Interviewer: The target is a bacterial glyoxalase/bleomycin resistance protein/dioxygenase, with this sequence: MAEVTKSSFVIAVPDLQKSSAFYRDVLGFTIHSISDPGWLFYRSGDCTIMAGECRDAIPPSQLGDHSYFAYLQVADVDAFYESVRAAGTKICKTIRDEPWQMREFGLVTADGHRIMFGTSIATNG

The starting minibinder has this sequence: MTEEERREVERQADEELVILERYKAEGDREAEDRSFDDFFAYLKDNFADPSVYFVAFEKLADVLN

Predicted starting complex, target first:
Amino acid sequence: MAEVTKSSFVIAVPDLQKSSAFYRDVLGFTIHSISDPGWLFYRSGDCTIMAGECRDAIPPSQLGDHSYFAYLQVADVDAFYESVRAAGTKICKTIRDEPWQMREFGLVTADGHRIMFGTSIATNG
Amino acid sequence: MTEEERREVERQADEELVILERYKAEGDREAEDRSFDDFFAYLKDNFADPSVYFVAFEKLADVLN
């Protein structure tokens, strides 16, 4: 049976310029254009997010307690958390150590989507 | 998109990757950027389904900086 060999994320956003500015300036992604003004692609490390502009999409805020679309591992989640908080980012899960050996927090993007960020913590303690 | 369309886009993206790698090896960043943009403009003009962008970008992304 074939297995997944790579993953990327496709998201619909109401305002590409606002979305890409958030990913670039707050989350540290690089922004890549293609020759279609309705799309921008955000990259950080091995992560690719493919954002399509959709002004008619139902805002995620209207979906209640909706899912995180991604769990992204970072090298230093404390530094990352401080950085995004200093930028005024909405935090939907305050940073903490979890029983599954991750230190993690969740944020809400400028598009209203949820992302979890985490760093693996030592298991010997 | 149909399976035939997917295979065709993959084939064309593989050919474009070779072109982009040649320009990168030559240090011609302007030609590399122009070729990449032209390829995606071609995709926009010849396919209705935006999933062609996802297929092509997946193959070409590692050549970008």

Designer: Every structure and every effect on binding discussed here is a computed prediction, not a measurement.

Interviewer: The first variant puts E58K in the binder's third helix. How does it compare with the start?

Designer: Its predicted affinity is lower, so the start remains our reference, the design to beat. Binder E58 only grazes target K6, and with lysine there the binder has no reliable placement on the target. The substitution reverses a charge beside a positive side chain, so repulsion is a plausible cause.

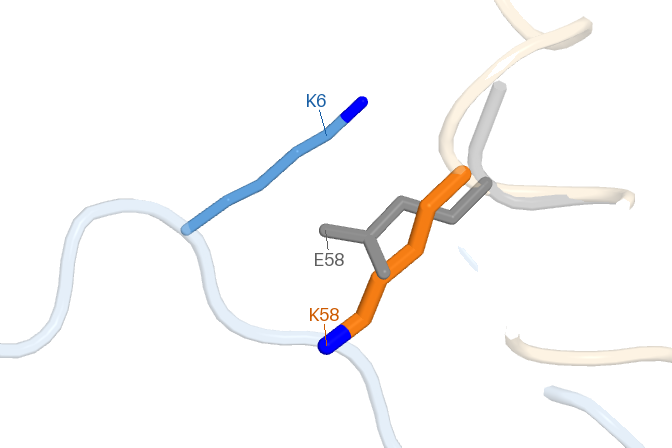
E58K overlaid on the reference pose near target K6, with the old side chain in gray, the new one in orange and the target in blue. Here and below, any dashes link polar atoms that lie close in one sampled model; the text follows the consensus of the predictions, so the two can differ.

Interviewer: What about F40M, in the second helix?

Designer: It scores below the reference and is dropped. Binder F40 rests against target I34, whereas the methionine variant has no dependable pose. Both side chains are hydrophobic, but a rigid, flat ring may cover the isoleucine better than a flexible chain does.

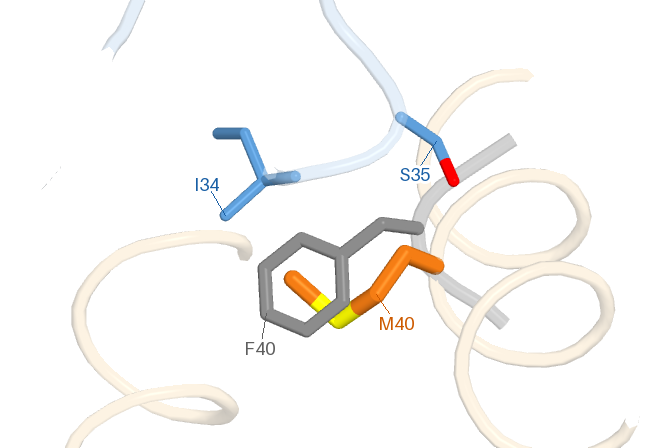
F40M beside target I34 and S35.

Interviewer: And if F40M is combined with F54L in the third helix?

Designer: Predicted affinity is again lower, and neither substitution is kept. In the reference, binder F40 meets target I34, while binder F54 lies against target V10, W39 and M50. The variant's placement is too uncertain to read new contacts from. Since F40M is unfavorable alone, this says little about the leucine.

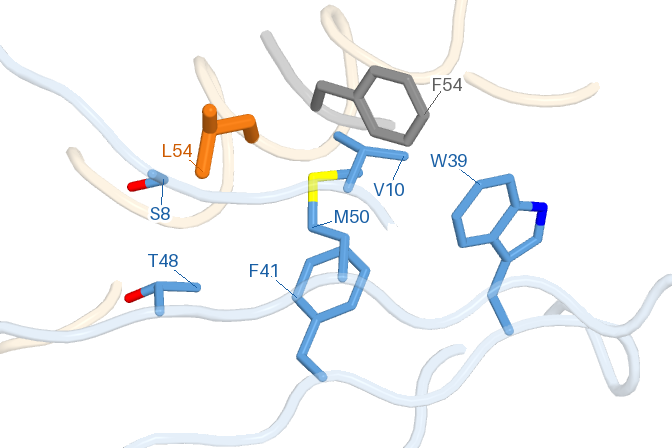
F54L among target S8, V10, W39, F41, T48 and M50.

Interviewer: What does D37Q do in the second helix?

Designer: It raises predicted affinity, and this variant becomes the reference. Binder D37 hydrogen-bonds to target S35 through its own backbone. Glutamine preserves that bond and adds others, to the backbone of target S33 and S35 and to the S35 side chain. Its longer, neutral side chain can donate hydrogen bonds as well as accept them, which probably suits this loop better than aspartate, an acceptor only.

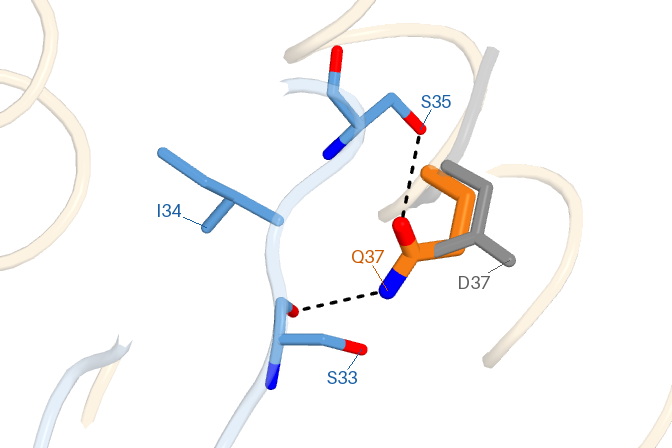
D37Q alongside target S33, I34 and S35.

Interviewer: Further along that helix comes K44H. How does it fare?

Designer: It scores below the new reference, so lysine stays. Binder K44 leans against target D36, and with histidine the complex is no longer modelled with confidence. A long, positive side chain is a natural neighbor for an acidic loop residue. Histidine is shorter and mostly uncharged, so it may lose both reach and attraction.

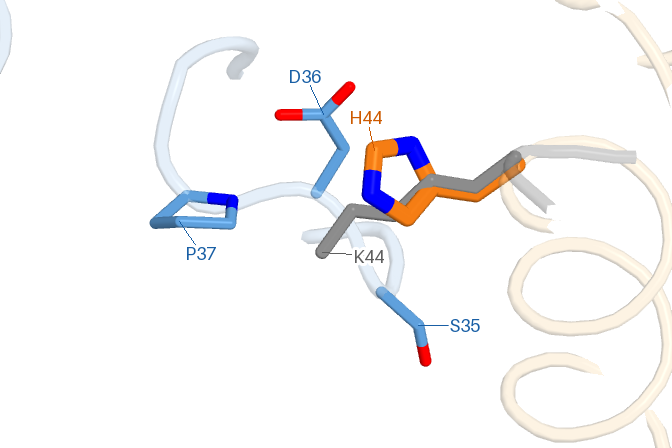
K44H near target S35, D36 and P37.

Interviewer: What happens with S51M, early in the third helix?

Designer: Predicted affinity is higher, and M51 joins Q37 in the reference. The serine has no consistent partner, but methionine reaches V10 on a target strand, plausibly burying more hydrophobic surface. Its neighbors shift too. Binder Y53 gains contact with target F41 and M50, binder F54 gains target S8 and loses W39, and binder E58 loses target M50. The benefit may come partly from that resettling.

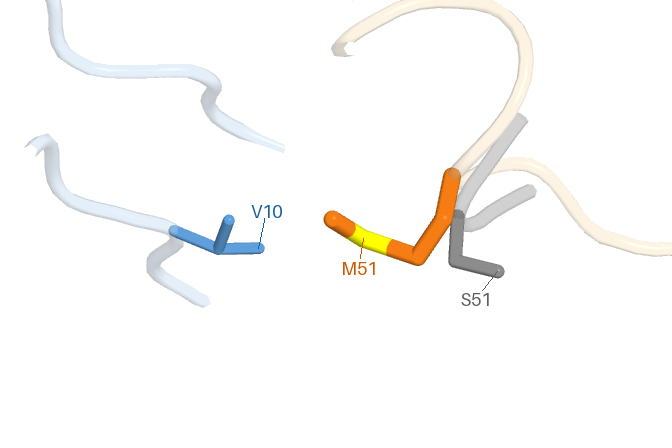
S51M next to target V10.

Interviewer: Suppose the binder takes F40N and F57W together.

Designer: That variant scores far below the reference and is set aside. Binder F40 normally covers target I34, and binder F57, in the third helix, nestles among target H32, F41, R43 and T48. No trustworthy pose emerges after the change. Asparagine removes hydrophobic surface and tryptophan may be too bulky for its site, but their effects cannot be separated here.

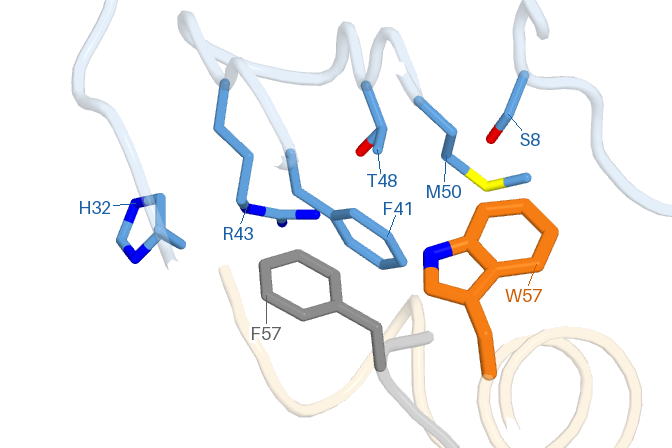
F57W surrounded by target S8, H32, F41, R43, T48 and M50.

Interviewer: How about F57Y by itself?

Designer: Predicted affinity is about the same, and the reference keeps phenylalanine. Tyrosine retains contact with target H32, F41 and T48 and adds a hydrogen bond to H32. However, it no longer lies against target R43, and the backbone of binder A61 loses its hydrogen bond to that arginine. The gain and the losses may roughly cancel.

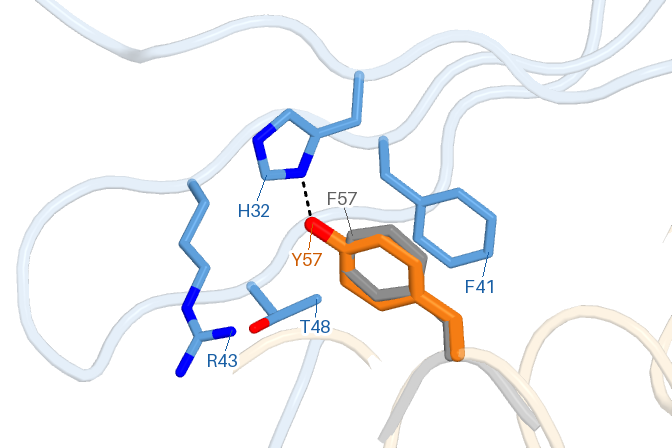
F57Y with target H32, F41, R43 and T48.

Interviewer: Next is F54L alone, on the reference carrying Q37 and M51.

Designer: It scores above the reference and is carried forward. Binder position 54 touches target S8 and M50 both before and after, so the contacts don't explain the gain. Perhaps a smaller, nonaromatic side chain fits more easily there. The earlier variant containing F54L also had F40M and a different background, which shows why a pair's result cannot be assigned to each member.

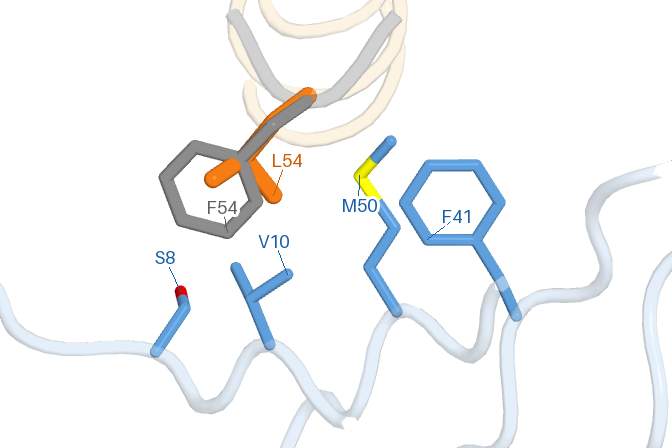
F54L near target S8, V10, F41 and M50.

Interviewer: With L54 in place, what does F57Y do?

Designer: It again scores about level with the reference and is not adopted. As before, tyrosine hydrogen-bonds to target H32 and stays against H32, F41 and T48 while giving up R43. This time binder L54 also loses contact with target M50. In both backgrounds, the added hydrogen bond brings no net predicted benefit.

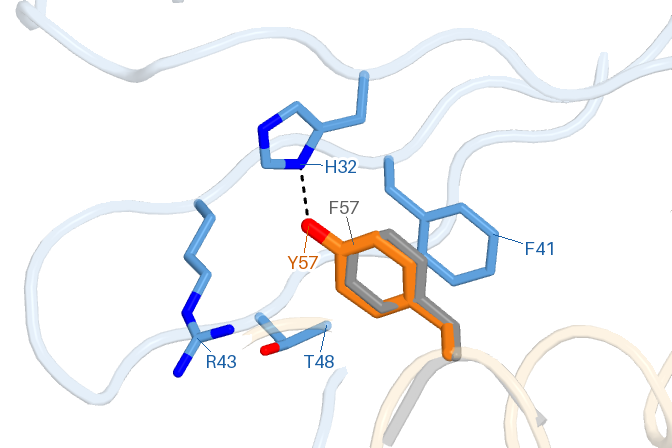
F57Y amid target H32, F41, R43 and T48.

Interviewer: What comes of pairing M51Y with F57D?

Designer: Predicted affinity is far lower, and both are discarded. The reference has binder M51 on target V10 and binder F57 among target H32, F41, R43 and T48, while the variant cannot be placed reliably. Aspartate might look like a partner for the arginine, but it removes the ring and puts a charge near target F41. That is probably costly, though the tyrosine at binder position 51 may contribute too.

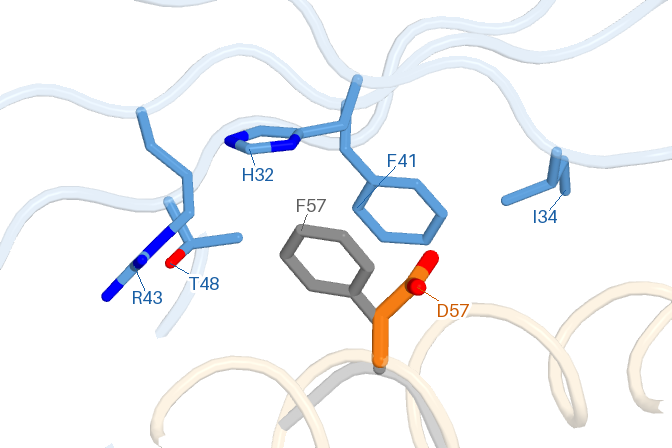
F57D overlaid on the reference pose, with target H32, I34, F41, R43 and T48.

Interviewer: And P50L, near the beginning of the third helix?

Designer: This one falls far below the reference, so proline stays. Binder P50 sits against target W39, and leucine leaves the binding arrangement uncertain. Proline rings often stack well on tryptophan, and proline can also help define the start of a helix. Leucine, though hydrophobic, may serve neither purpose.

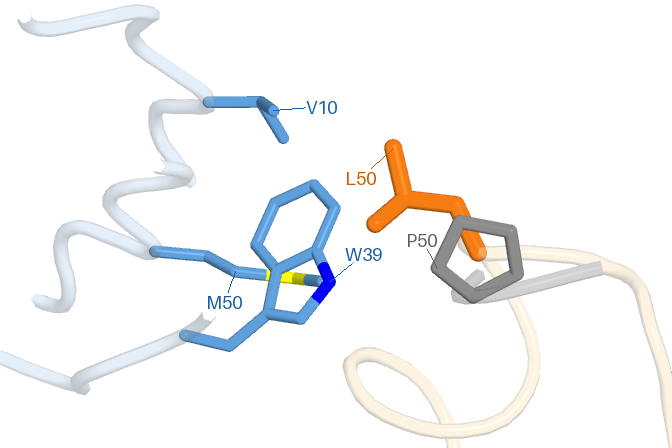
P50L overlaid on the reference pose, beside target V10, W39 and M50.

Interviewer: Toward the other end of that helix, how does L64V score?

Designer: Essentially level with the reference, which keeps leucine. Binder L64 lies against target H32, and the shorter valine only brushes it. Since loosening this contact changes so little, it probably contributes little to predicted affinity.

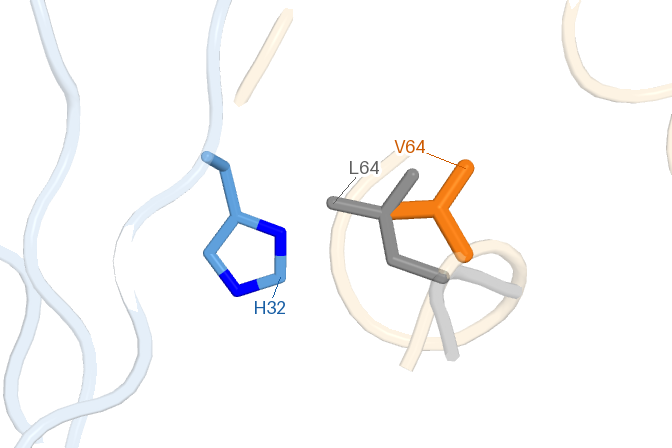
L64V next to target H32.

Interviewer: Back in the second helix, what about F40M with K44I?

Designer: The pair has far lower predicted affinity and is not kept. Binder F40 and K44 meet target I34 and D36, respectively, along the same loop, and the variant has no convincing pose. Isoleucine offers the aspartate no positive charge, which may compound the loss of the ring. No variant isolates K44I, so its share is unknown.

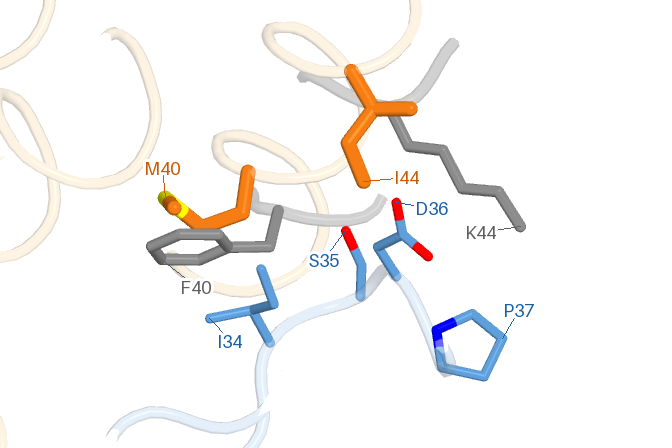
K44I and F40M along target I34, S35, D36 and P37.

Interviewer: What is the result for A41N, in the same helix?

Designer: It scores below the reference, and alanine is retained. Binder A41 hardly reaches target S35, whereas asparagine settles against it, and binder K44 gains a hydrogen bond to the S35 backbone. These added contacts don't account for the decline. One possibility is that partly burying the polar amide costs more than it returns.

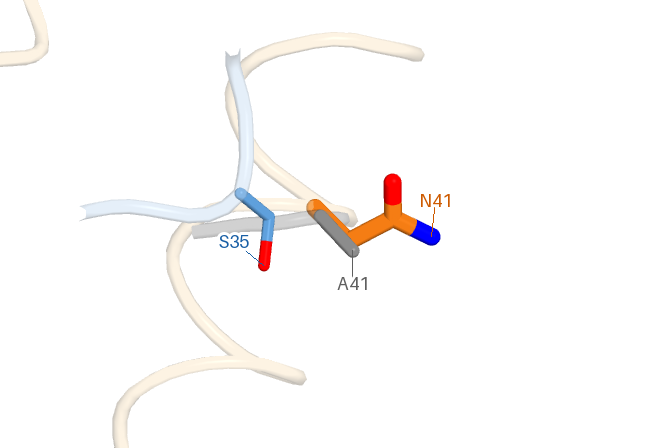
A41N beside target S35.

Interviewer: Another variant combines E32L in the second helix with L54M in the third. How does it do?

Designer: Its predicted affinity is higher, and both substitutions enter the reference. Binder M54 keeps the leucine's contacts with target S8 and M50 and also reaches target F41, suggesting that a flexible hydrophobic chain fits this strand surface well. Binder position 32 has no consistent target contact as either residue. That makes methionine the more visible explanation, but E32L could act through the binder's helix stability or charge, so the credit belongs to the pair.

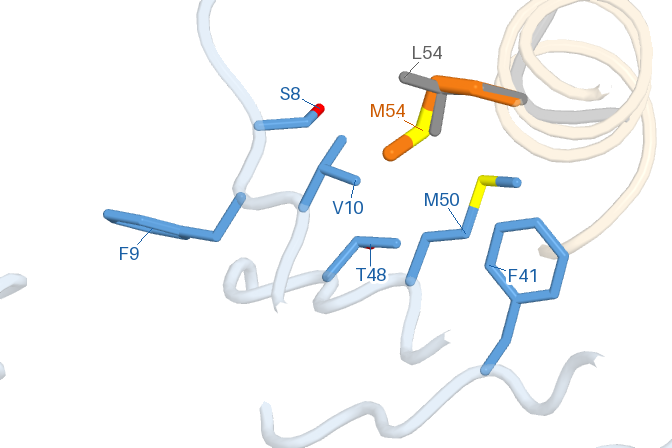
L54M among target S8, F9, V10, F41, T48 and M50.

Interviewer: How does F57R compare with that reference?

Designer: It scores far below, so F57 stays. The phenylalanine fits among target H32, F41, R43 and T48, while the arginine variant has no well-defined placement. Losing the ring and bringing a positive charge close to target R43 are both likely penalties.

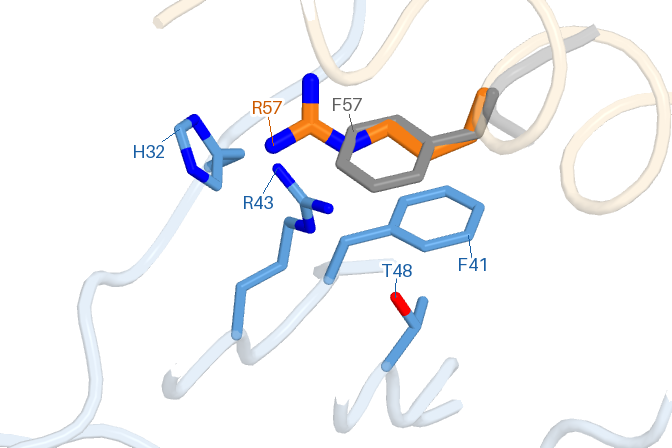
F57R overlaid on the reference pose, with target H32, F41, R43 and T48.

Interviewer: And F40M together with F57Y?

Designer: Predicted affinity is far lower, and the reference stands. Binder M40 still touches target I34. Binder Y57 keeps target H32, F41 and T48, hydrogen-bonds to H32 and loses R43, while binder M54 and E58 both gain contact with target T48. Those changes don't explain so large a drop. The earlier single substitutions point toward F40M, but neither appears alone in this background.

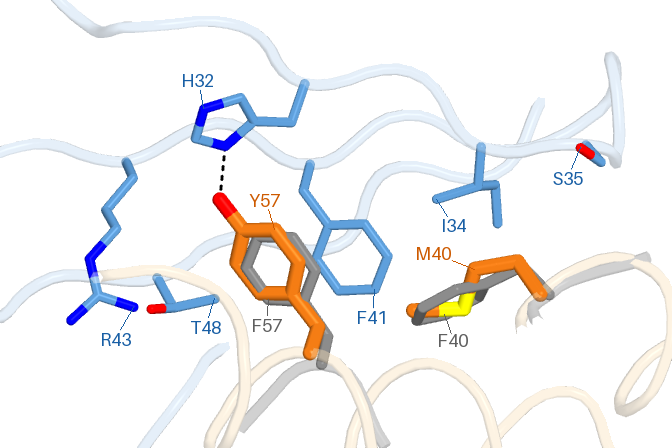
F57Y and F40M with target H32, I34, S35, F41, R43 and T48.

Interviewer: Which design comes out best overall?

Designer: The one carrying E32L, D37Q, S51M and F54M, the last arriving by way of leucine. It scores far above the start, and its interface is predicted with confidence. Its sequence is: MTEEERREVERQADEELVILERYKAEGDREALDRSFQDFFAYLKDNFADPMVYMVAFEKLADVLN

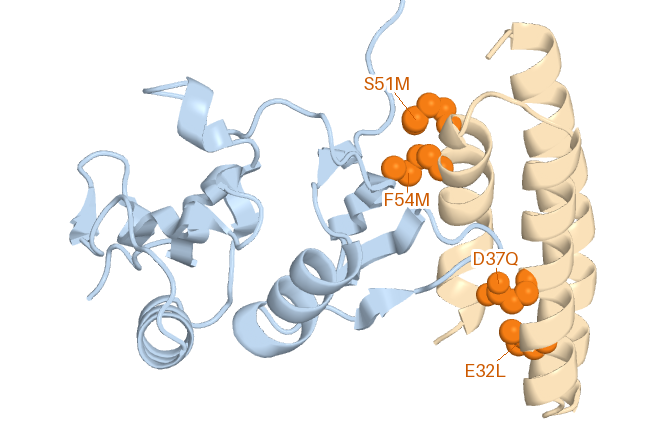
The whole final complex, with the target in pale blue, the binder in pale orange and the side chains that differ from the start as orange spheres.

Interviewer: What does this target want from a binder, then?

Designer: The predictions favor a largely hydrophobic third helix laid across the target's strands. That means binder P50 against target W39, methionine at binder position 51 reaching target V10, and a nonaromatic hydrophobic residue at binder position 54 over target S8 and M50. Leucine scores above phenylalanine there, and methionine higher still when paired with E32L. Binder position 57 calls for phenylalanine among target H32, F41, R43 and T48, with tyrosine about equal as a single substitution.

Along the target loop from S33 to D36, they favor glutamine at binder position 37 for hydrogen bonding, phenylalanine at 40 against target I34, a small alanine at 41, and lysine at 44 beside target D36. In the final model, binder E58 and D62 form salt bridges with target K6 and R43, respectively, and binder Y53 spans loop and strands while hydrogen-bonding to target D36. Binder Y53 and D62 are never varied, so their importance is inferred from contacts alone. Binder position 64 tolerates valine.

The predictions argue against a charged residue at binder position 57, lysine at 58, leucine at 50, asparagine at 41, and the replacements tried for F40 and K44. They also caution against valuing a hydrogen bond for its own sake: new ones accompany higher predicted affinity with Q37, no change with Y57 alone, and lower predicted affinity with N41.